# Interface swaps in an antibody Fv against a Reelin domain-containing protein

An aspartate on a loop of the target, a Reelin domain-containing protein, met the starting antibody through a salt bridge, a backbone hydrogen bond and side-chain packing. All structures and effects on binding described here were computed, not measured.

Target: MISKLLVALVLCWGVQSFPDGAPIDTCVKERQNQPNHGQHRTQPISSLPYRVVASSMLFGPNTPITVTIEGAETFKGFFLQARSIDTDQWIGTWENAPNTTIHPECSSITHADPKEKLRAVLLWRAPPDAQGRVYFTGTVLKNYSTFWSNLIAEAPQDAAQLQILG

Starting Fv: VH: QVQLQESGGGLVQPRGSLKLSCAASGFTTNNVLMNWVRQAPGKGLEWVARIVHIFGDVATYYADSVRDRFTISRDDSQSMLYLQMNNLKTEDTGIYYCVRKYLSIPPEYWGQGTTLTVSS VL: DIQLTQSPSSLAVSAGEKVTMNCKSSQNLSTGDNKYTYLAWYRQKPGQSPKLLIYWDSTRASGVPDRFTGSGSGTDFTLTISSVQAEDLAVYYCKQTIKGITFGGGTKLEIK

Backbone model:
Amino acid sequence: MISKLLVALVLCWGVQSFPDGAPIDTCVKERQNQPNHGQHRTQPISSLPYRVVASSMLFGPNTPITVTIEGAETFKGFFLQARSIDTDQWIGTWENAPNTTIHPECSSITHADPKEKLRAVLLWRAPPDAQGRVYFTGTVLKNYSTFWSNLIAEAPQDAAQLQILG
Amino acid sequence: QVQLQESGGGLVQPRGSLKLSCAASGFTTNNVLMNWVRQAPGKGLEWVARIVHIFGDVATYYADSVRDRFTISRDDSQSMLYLQMNNLKTEDTGIYYCVRKYLSIPPEYWGQGTTLTVSS
Amino acid sequence: DIQLTQSPSSLAVSAGEKVTMNCKSSQNLSTGDNKYTYLAWYRQKPGQSPKLLIYWDSTRASGVPDRFTGSGSGTDFTLTISSVQAEDLAVYYCKQTIKGITFGGGTKLEIK
């Protein structure tokens, strides 16, 4: 007779790689936005094979902003959070997208599957009662041992609109 | 390790001007949030000004008590943060701290403080 | 405009005793759907600059001993020191960052 306790223990002790997305505590630990991948460390920014680009940094009430991750190489995972430039606090919400998980508690969105991806298009929406400037930060993972953390989404080619307030 | 050192404090008469400096070592200039925080003698902490640098864009913010009198600025080539203070009042007397952190990362770093005295 | 009121303004305890101090905000310090509260605690030892102890109301900063515990919700927050040590002689400040930046008036802790 096999104990139900033994089966439950096996199911609870999973892999630390987060193939189904980053857990919520990724937002609050000292190593924010970084996966806990043992001795593996973030890659140099100079080696980043992806672009993470936001369609705008300016928002008014309910303003939508698209954040795109893409490059010549595939990636298996990502974790992005949105923060106010003005206060450095979490702000706004993400809209649901296929194969993503949203953590509203820290205005973040992560992958929900371990599949290789060439592109992710994510939609962020400003609060209904605020205006200001937002930035997007996080991690893109090529695989378990290879990831780039503390990325900040770039402004688009029309970044001149980001100089409006000084 | 990261080290911050304020300088430029001193004794100034009311309506005078003074420029505070904060030098950093071990701290990069990109994607940082920087503040000045002051503390009047025997009193609590008061936020004064904030500057944020992201993608070459610079945003500045001021407490109401200092708006239009104080200007926060930076010189990335020298890793310096400045506070230009004009039209000083006796209420501006206190210790001024430089506070820096990288965006989105919890640890923050405080300097030792520099003292401003505004009196006639 | 958010006001933070700390109480008591000062207290004195013996080493090893438990200390509780409070911070009350004029407004809720949480936003939207997130569960995190933009309330921090700082310790300022005599003659030193402030040091961050607690952020997001209950998260210890790196290197902060387990005897420091932050708690609270909404508008009422508490810093607890479970067994006070001589080195805890300081003034303690709360800070909010949900709208602008505001510090409380401080609580002075003395060790008998």

Antibody residues are marked HC (heavy chain) or LC (light chain) and numbered sequentially along each chain. Unmarked residues, such as that aspartate, D88, are the target's. Each trial was compared with the parent sequence, the best design up to then.

## Trial 1: HC R50T + LC D33N + LC I98L

HC R50 had hydrogen-bonded to the D86 backbone, while neither LC residue had a steady contact. Predicted binding after these swaps was greatly reduced. No reliable pose emerged. Threonine was probably too short to reach D86, although the LC swaps may have contributed.

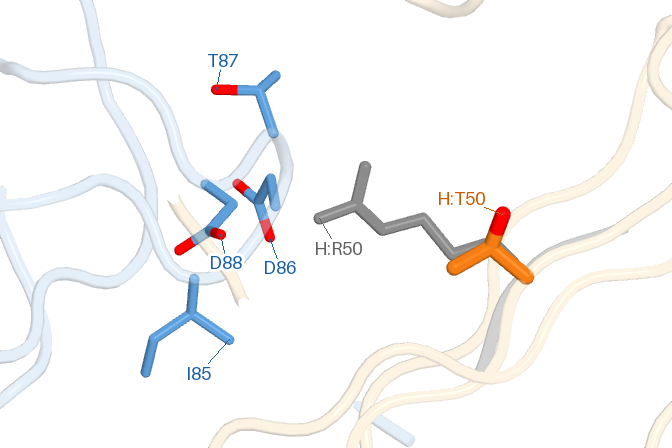
HC R50T overlaid on the parent pose near I85–D88, with the old side chain gray, the new one orange and target residues blue. Only one of the repeated predictions is pictured each time, with dashes for its possible hydrogen bonds; the text follows the consensus of the predictions, so the two can differ.

## Trial 2: HC F55L + HC S104G + HC P106E

HC F55 had rested against I152, A153 and E154, HC S104 against R83, and HC P106 against Q32. With these swaps applied, modelled binding was enhanced, and the variant became the parent sequence.

In a shifted pose, HC L55 exchanged A153 for M57, and HC E106 only grazed V28. HC G104 kept the serine's backbone hydrogen bonds to D88 and Y135, suggesting that the main chain mattered most there and that glycine let the loop settle.

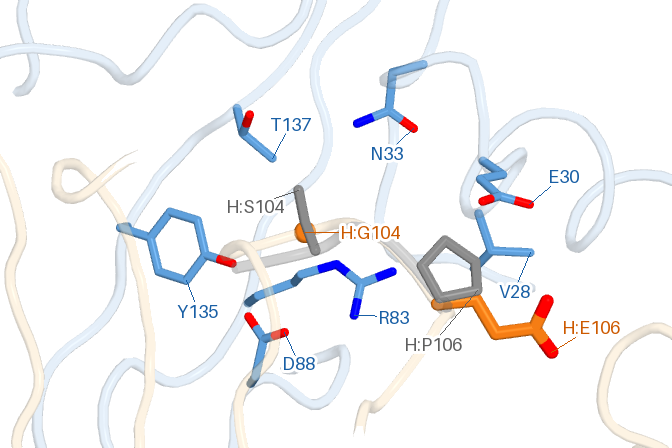
HC S104G + HC P106E with V28, R83, D88 and Y135.

## Trial 3: HC K101M + LC Y36E

HC K101 had formed the D88 salt bridge, close to the like-charged R83. LC Y36 had contacted W90, I91 and S107 and hydrogen-bonded to the P104 and S107 backbones. The variant was predicted to bind far less strongly than the parent sequence and could not be placed reliably. Losing the charge pair, the aromatic packing or both could explain this.

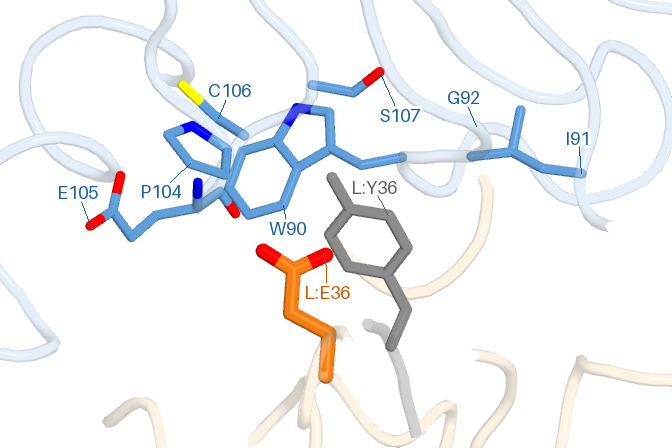
LC Y36E overlaid on the parent pose near W90, P104, E105 and S107.

## Trial 4: HC V58S + HC I105K

HC V58 had only brushed Q163, and HC I105 had lain loosely among E30, Q32, D88 and N150. The pair improved predicted affinity and was carried forward. HC K105 hydrogen-bonded to N150, HC L103 gained contact with D88, and HC S58 had no steady partner. Lysine plausibly suited these polar surroundings better than isoleucine.

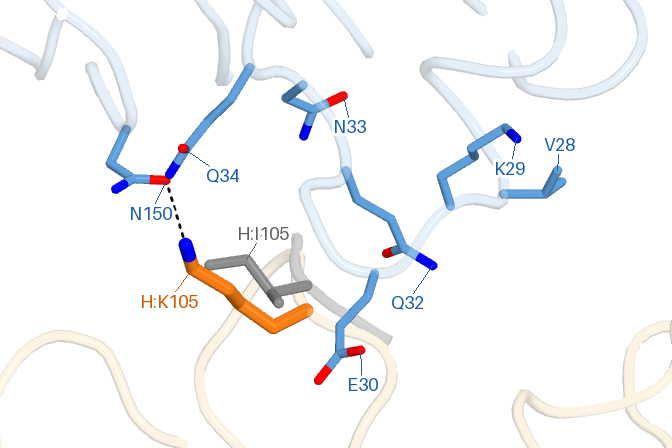
HC I105K with E30, Q32, Q34 and N150.

## Trial 5: HC L33M + LC Y38P + LC G100L

HC L33 had touched T87, LC Y38 had contacted Q89 and hydrogen-bonded to the W90 backbone, and LC G100 had lacked a steady partner. Computed binding after the swaps was improved, and all three were kept.

The pose moved. Flexible HC M33 spanned T87 and D88, LC P38 retained only Q89, and LC L100 grazed T87. HC E106 gained a salt bridge with R83, which may have helped offset lost hydrogen bonds, including that from HC K105 to N150.

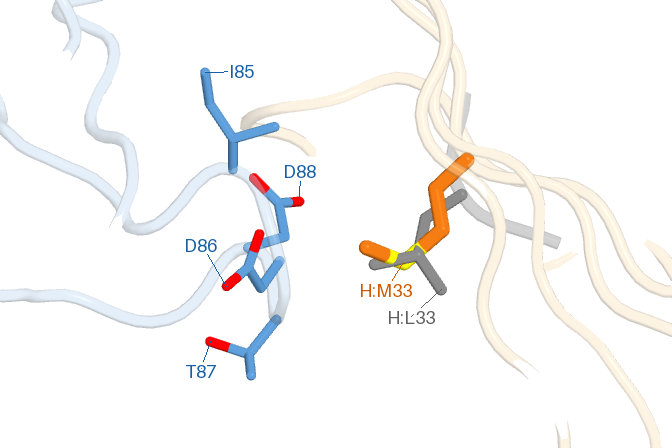
HC L33M beside I85–D88.

## Trial 6: HC L103P + LC D33W + LC Y55G

HC L103 had lain against D88 and Y135 and LC D33 against P104, while LC Y55 had hydrogen-bonded to the V28 backbone. With these swaps, binding was predicted to fall.

HC P103 kept only Y135, LC W33 scarcely reached P104, and LC G55 made no steady contact. The salt bridge from HC E106 to R83 also disappeared, perhaps because proline constrained CDR-H3.

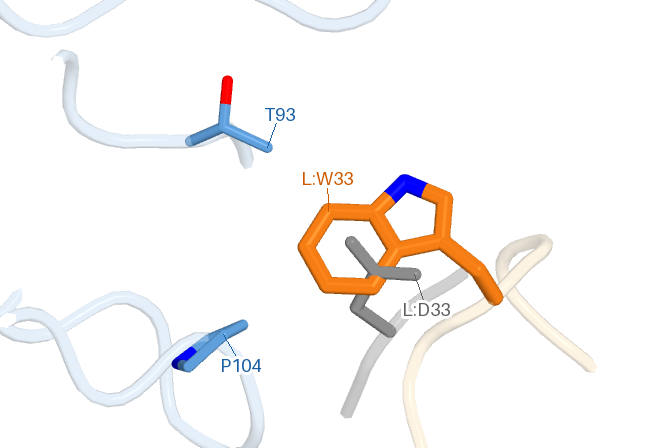
LC D33W with T93 and P104.

## Trial 7: HC L55V + HC L103G

Both swaps shortened leucines: HC L55 had covered M57 and I152, and HC L103 had covered D88 and Y135. The modelled variant bound much less strongly than the parent sequence.

In a rearranged pose, HC V55 met I85, Y135 and I152, and the HC G103 backbone hydrogen-bonded to D88 and Q89, but HC I54 lost I85 and Y135. The new bonds apparently could not replace the original hydrophobic fit.

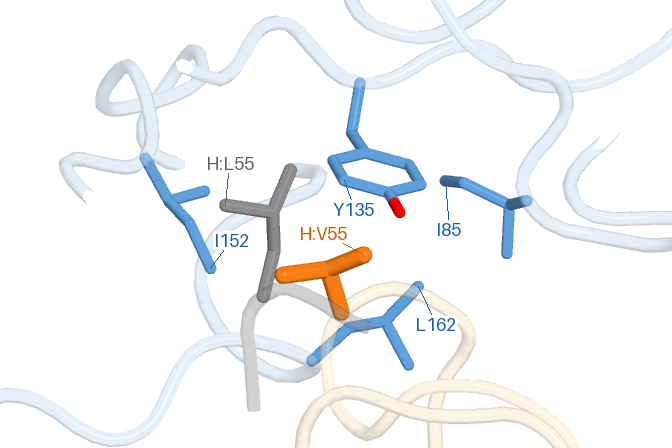
HC L55V near I85, Y135 and I152, with the parent overlaid on the new pose.

## Trial 8: HC G104D + LC P38V + LC Y55L

The HC G104 backbone had bonded to D88 and Y135, LC P38 had touched Q89, and LC Y55 had bonded to V28. The combination sharply weakened predicted affinity.

The pose shifted, with HC D104 hydrogen-bonding to T137 instead, and both LC contacts faded. A carboxylate so near D88 may have displaced the loop through crowding or repulsion.

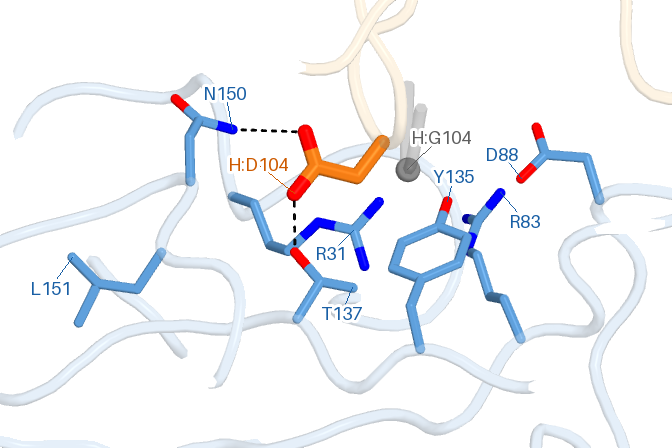
HC G104D with R83, D88, Y135 and T137.

## Trial 9: HC L103W + LC D33G + LC Y36L

HC L103 had contacted D88 and Y135, LC D33 had met P104, and LC Y36 had spanned V28 and W90. Expected binding after these swaps was much reduced.

HC W103 added I85, but LC G33 lost P104 and LC L36 lost V28. Thinner LC packing or an oversized tryptophan may have been responsible.

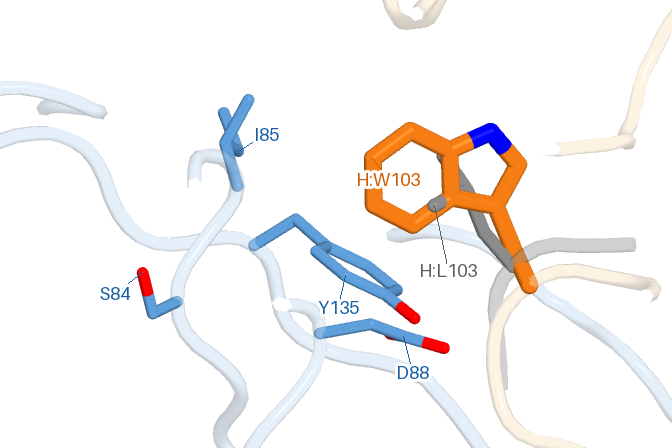
HC L103W with S84, I85, D88 and Y135.

## Trial 10: HC K101E + LC N34D

HC K101 had paired with D88, and LC N34 had hydrogen-bonded to the P104 and E105 backbones. With both made acidic, predicted binding dropped steeply, and no dependable pose was found. The new carboxylates would have faced D88 and E105, making repulsion a likely cause.

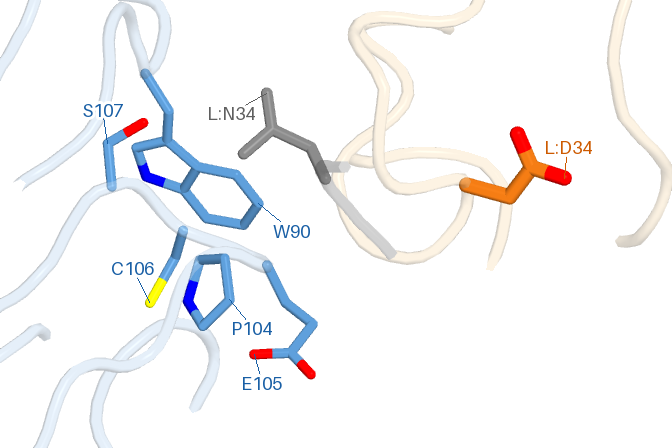
LC N34D overlaid on the parent pose near W90, P104 and E105.

## Trial 11: HC K105R + LC Y36K + LC P38D

HC K105 had lightly touched Q32, Q34, D88 and N150. LC Y36 had rested on V28 and W90, and LC P38 on Q89. The variant was predicted to bind about as strongly as the parent sequence, which was retained.

HC R105 settled against N150 and LC D38 hydrogen-bonded to Q89, whereas LC K36 only skimmed V28 and W90. Gains and losses may have cancelled.

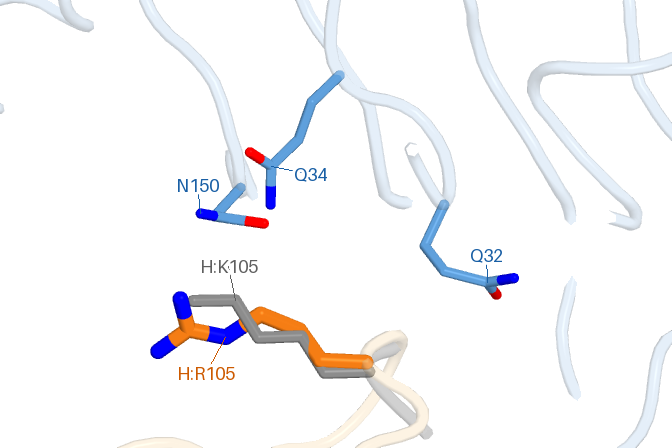
HC K105R with Q32, Q34 and N150.

## Trial 12: HC A59V + LC S62P + LC I98L

HC A59 had just reached R133, LC S62 had hydrogen-bonded to E30, and LC I98 had grazed T87. These swaps improved computed affinity and entered the parent sequence.

HC V59 packed against R133 and L162, LC P62 lost the E30 bond, and LC L98 remained marginal. Valine's added nonpolar surface was the likeliest benefit, though it was not tested alone.

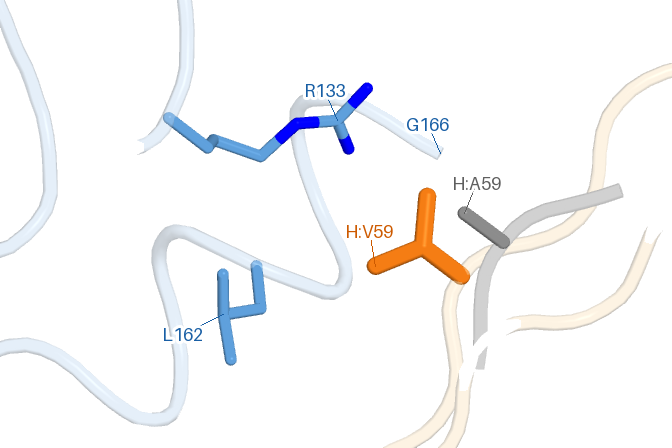
HC A59V with R133, L162 and G166.

## Trial 13: HC L55F + HC L103F + LC D33Y

Aromatic residues replaced HC L55 (on M57 and I152), HC L103 (on D88 and Y135) and LC D33 (on P104). With the rings in place, modelled binding was greatly reduced.

Both phenylalanines gained contacts, including I85, and LC Y33 moved to G92, T93 and P127. However, HC V52 lost I85 and HC E106 lost a backbone hydrogen bond to Q32, suggesting that the bulk displaced well-seated neighbours.

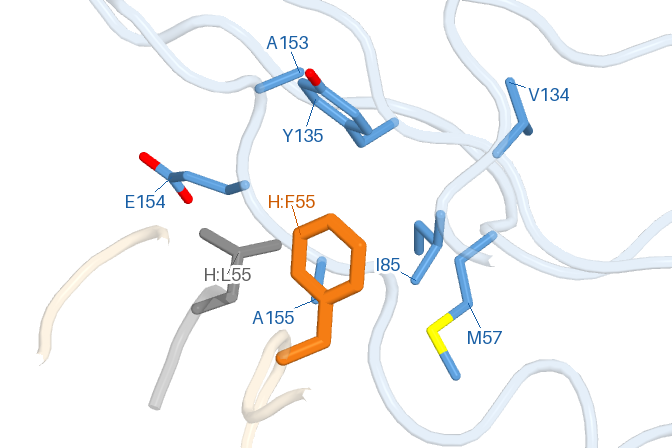
HC L55F with M57, I85, Y135 and A155.

## Trial 14: HC L103F + LC T97S

HC L103 had sat against D88 and Y135, and LC T97 had hydrogen-bonded to Q89. The variant was predicted to bind less strongly than the parent sequence.

HC F103 again reached I85 while HC V52 lost it, and LC S97 no longer bonded to Q89. Either loss could account for the decline.

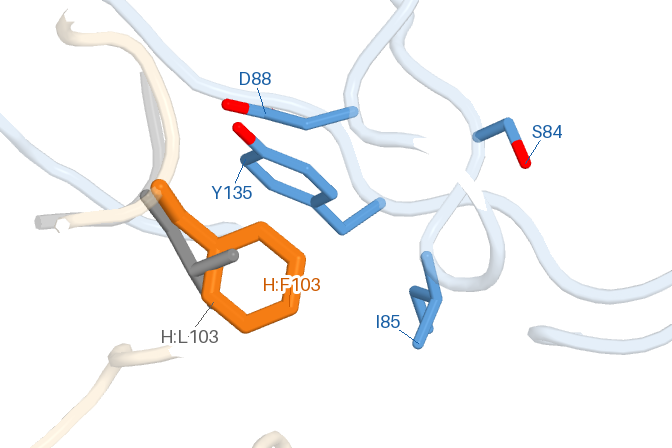
HC L103F with S84, I85, D88 and Y135.

## Trial 15: HC D57E + LC K35G + LC T97Y

HC D57 had contacted L162, LC K35 had lain against E105, and LC T97 had bonded to Q89. The swaps left predicted affinity essentially unchanged and were not kept.

The longer HC E57 added A159, A160 and a hydrogen bond to Q163. This was possibly offset by LC G35 nearly losing E105 and by LC Y97 touching Q89 without a hydrogen bond.

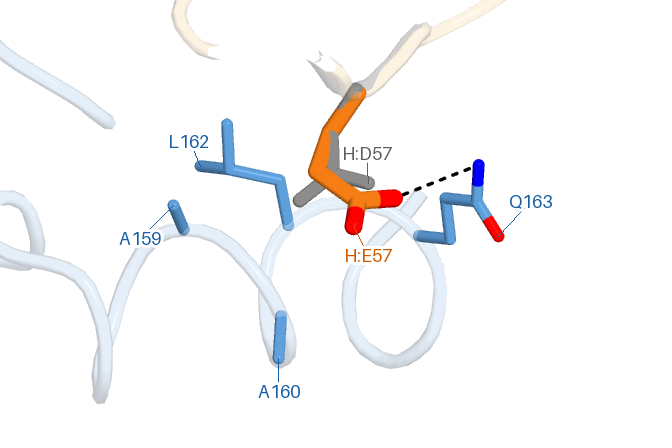
HC D57E with A159, A160, L162 and Q163.

## The accumulated swaps

The best design came from trial 12. It carried HC L33M + F55L + V58S + A59V + S104G + I105K + P106E and LC Y38P + S62P + I98L + G100L. Its interface was modelled with confidence, and its predicted binding far exceeded that of the starting Fv.

Final Fv: VH: QVQLQESGGGLVQPRGSLKLSCAASGFTTNNVMMNWVRQAPGKGLEWVARIVHILGDSVTYYADSVRDRFTISRDDSQSMLYLQMNNLKTEDTGIYYCVRKYLGKEPEYWGQGTTLTVSS VL: DIQLTQSPSSLAVSAGEKVTMNCKSSQNLSTGDNKYTPLAWYRQKPGQSPKLLIYWDSTRAPGVPDRFTGSGSGTDFTLTISSVQAEDLAVYYCKQTLKLITFGGGTKLEIK

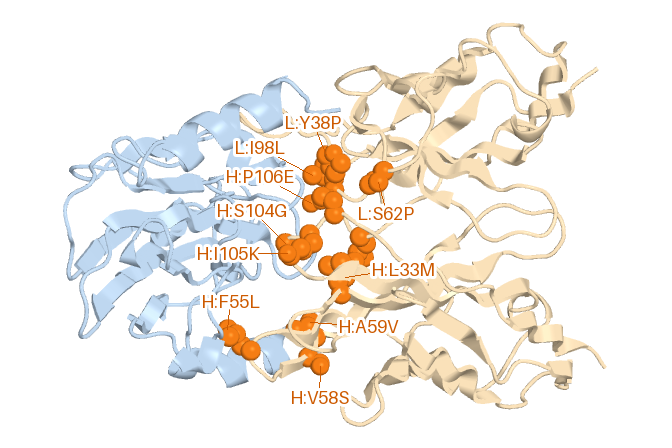
The final complex, with the target pale blue, the antibody pale orange and side chains differing from the start as orange spheres.

## What the predictions favored

Because swaps came in groups, preferences at single positions remain inferences. The predictions favored a CDR-H3 built around D88: lysine at HC 101 for the salt bridge, leucine at HC 103 against D88 and Y135, and glycine at HC 104 for close backbone bonding. A long basic residue at HC 105 reached N150, and glutamate at HC 106 paired with R83.

Medium-sized aliphatic side chains at HC 52, 54 and 55 suited the patch of M57, I85, Y135 and I152. HC M33 covered T87 and D88, HC V59 met R133 and L162, and HC R50 bonded to the D86 backbone. Aromatic LC Y36 and LC W56 covered V28 and W90, while LC T97 bonded to Q89.

The predictions disfavored combinations that removed the positive charge at HC 50 or 101, placed acids at HC 101, HC 104, LC 34 or LC 36, or replaced HC L103 with glycine, proline or an aromatic residue, even when the larger side chain touched more of the target.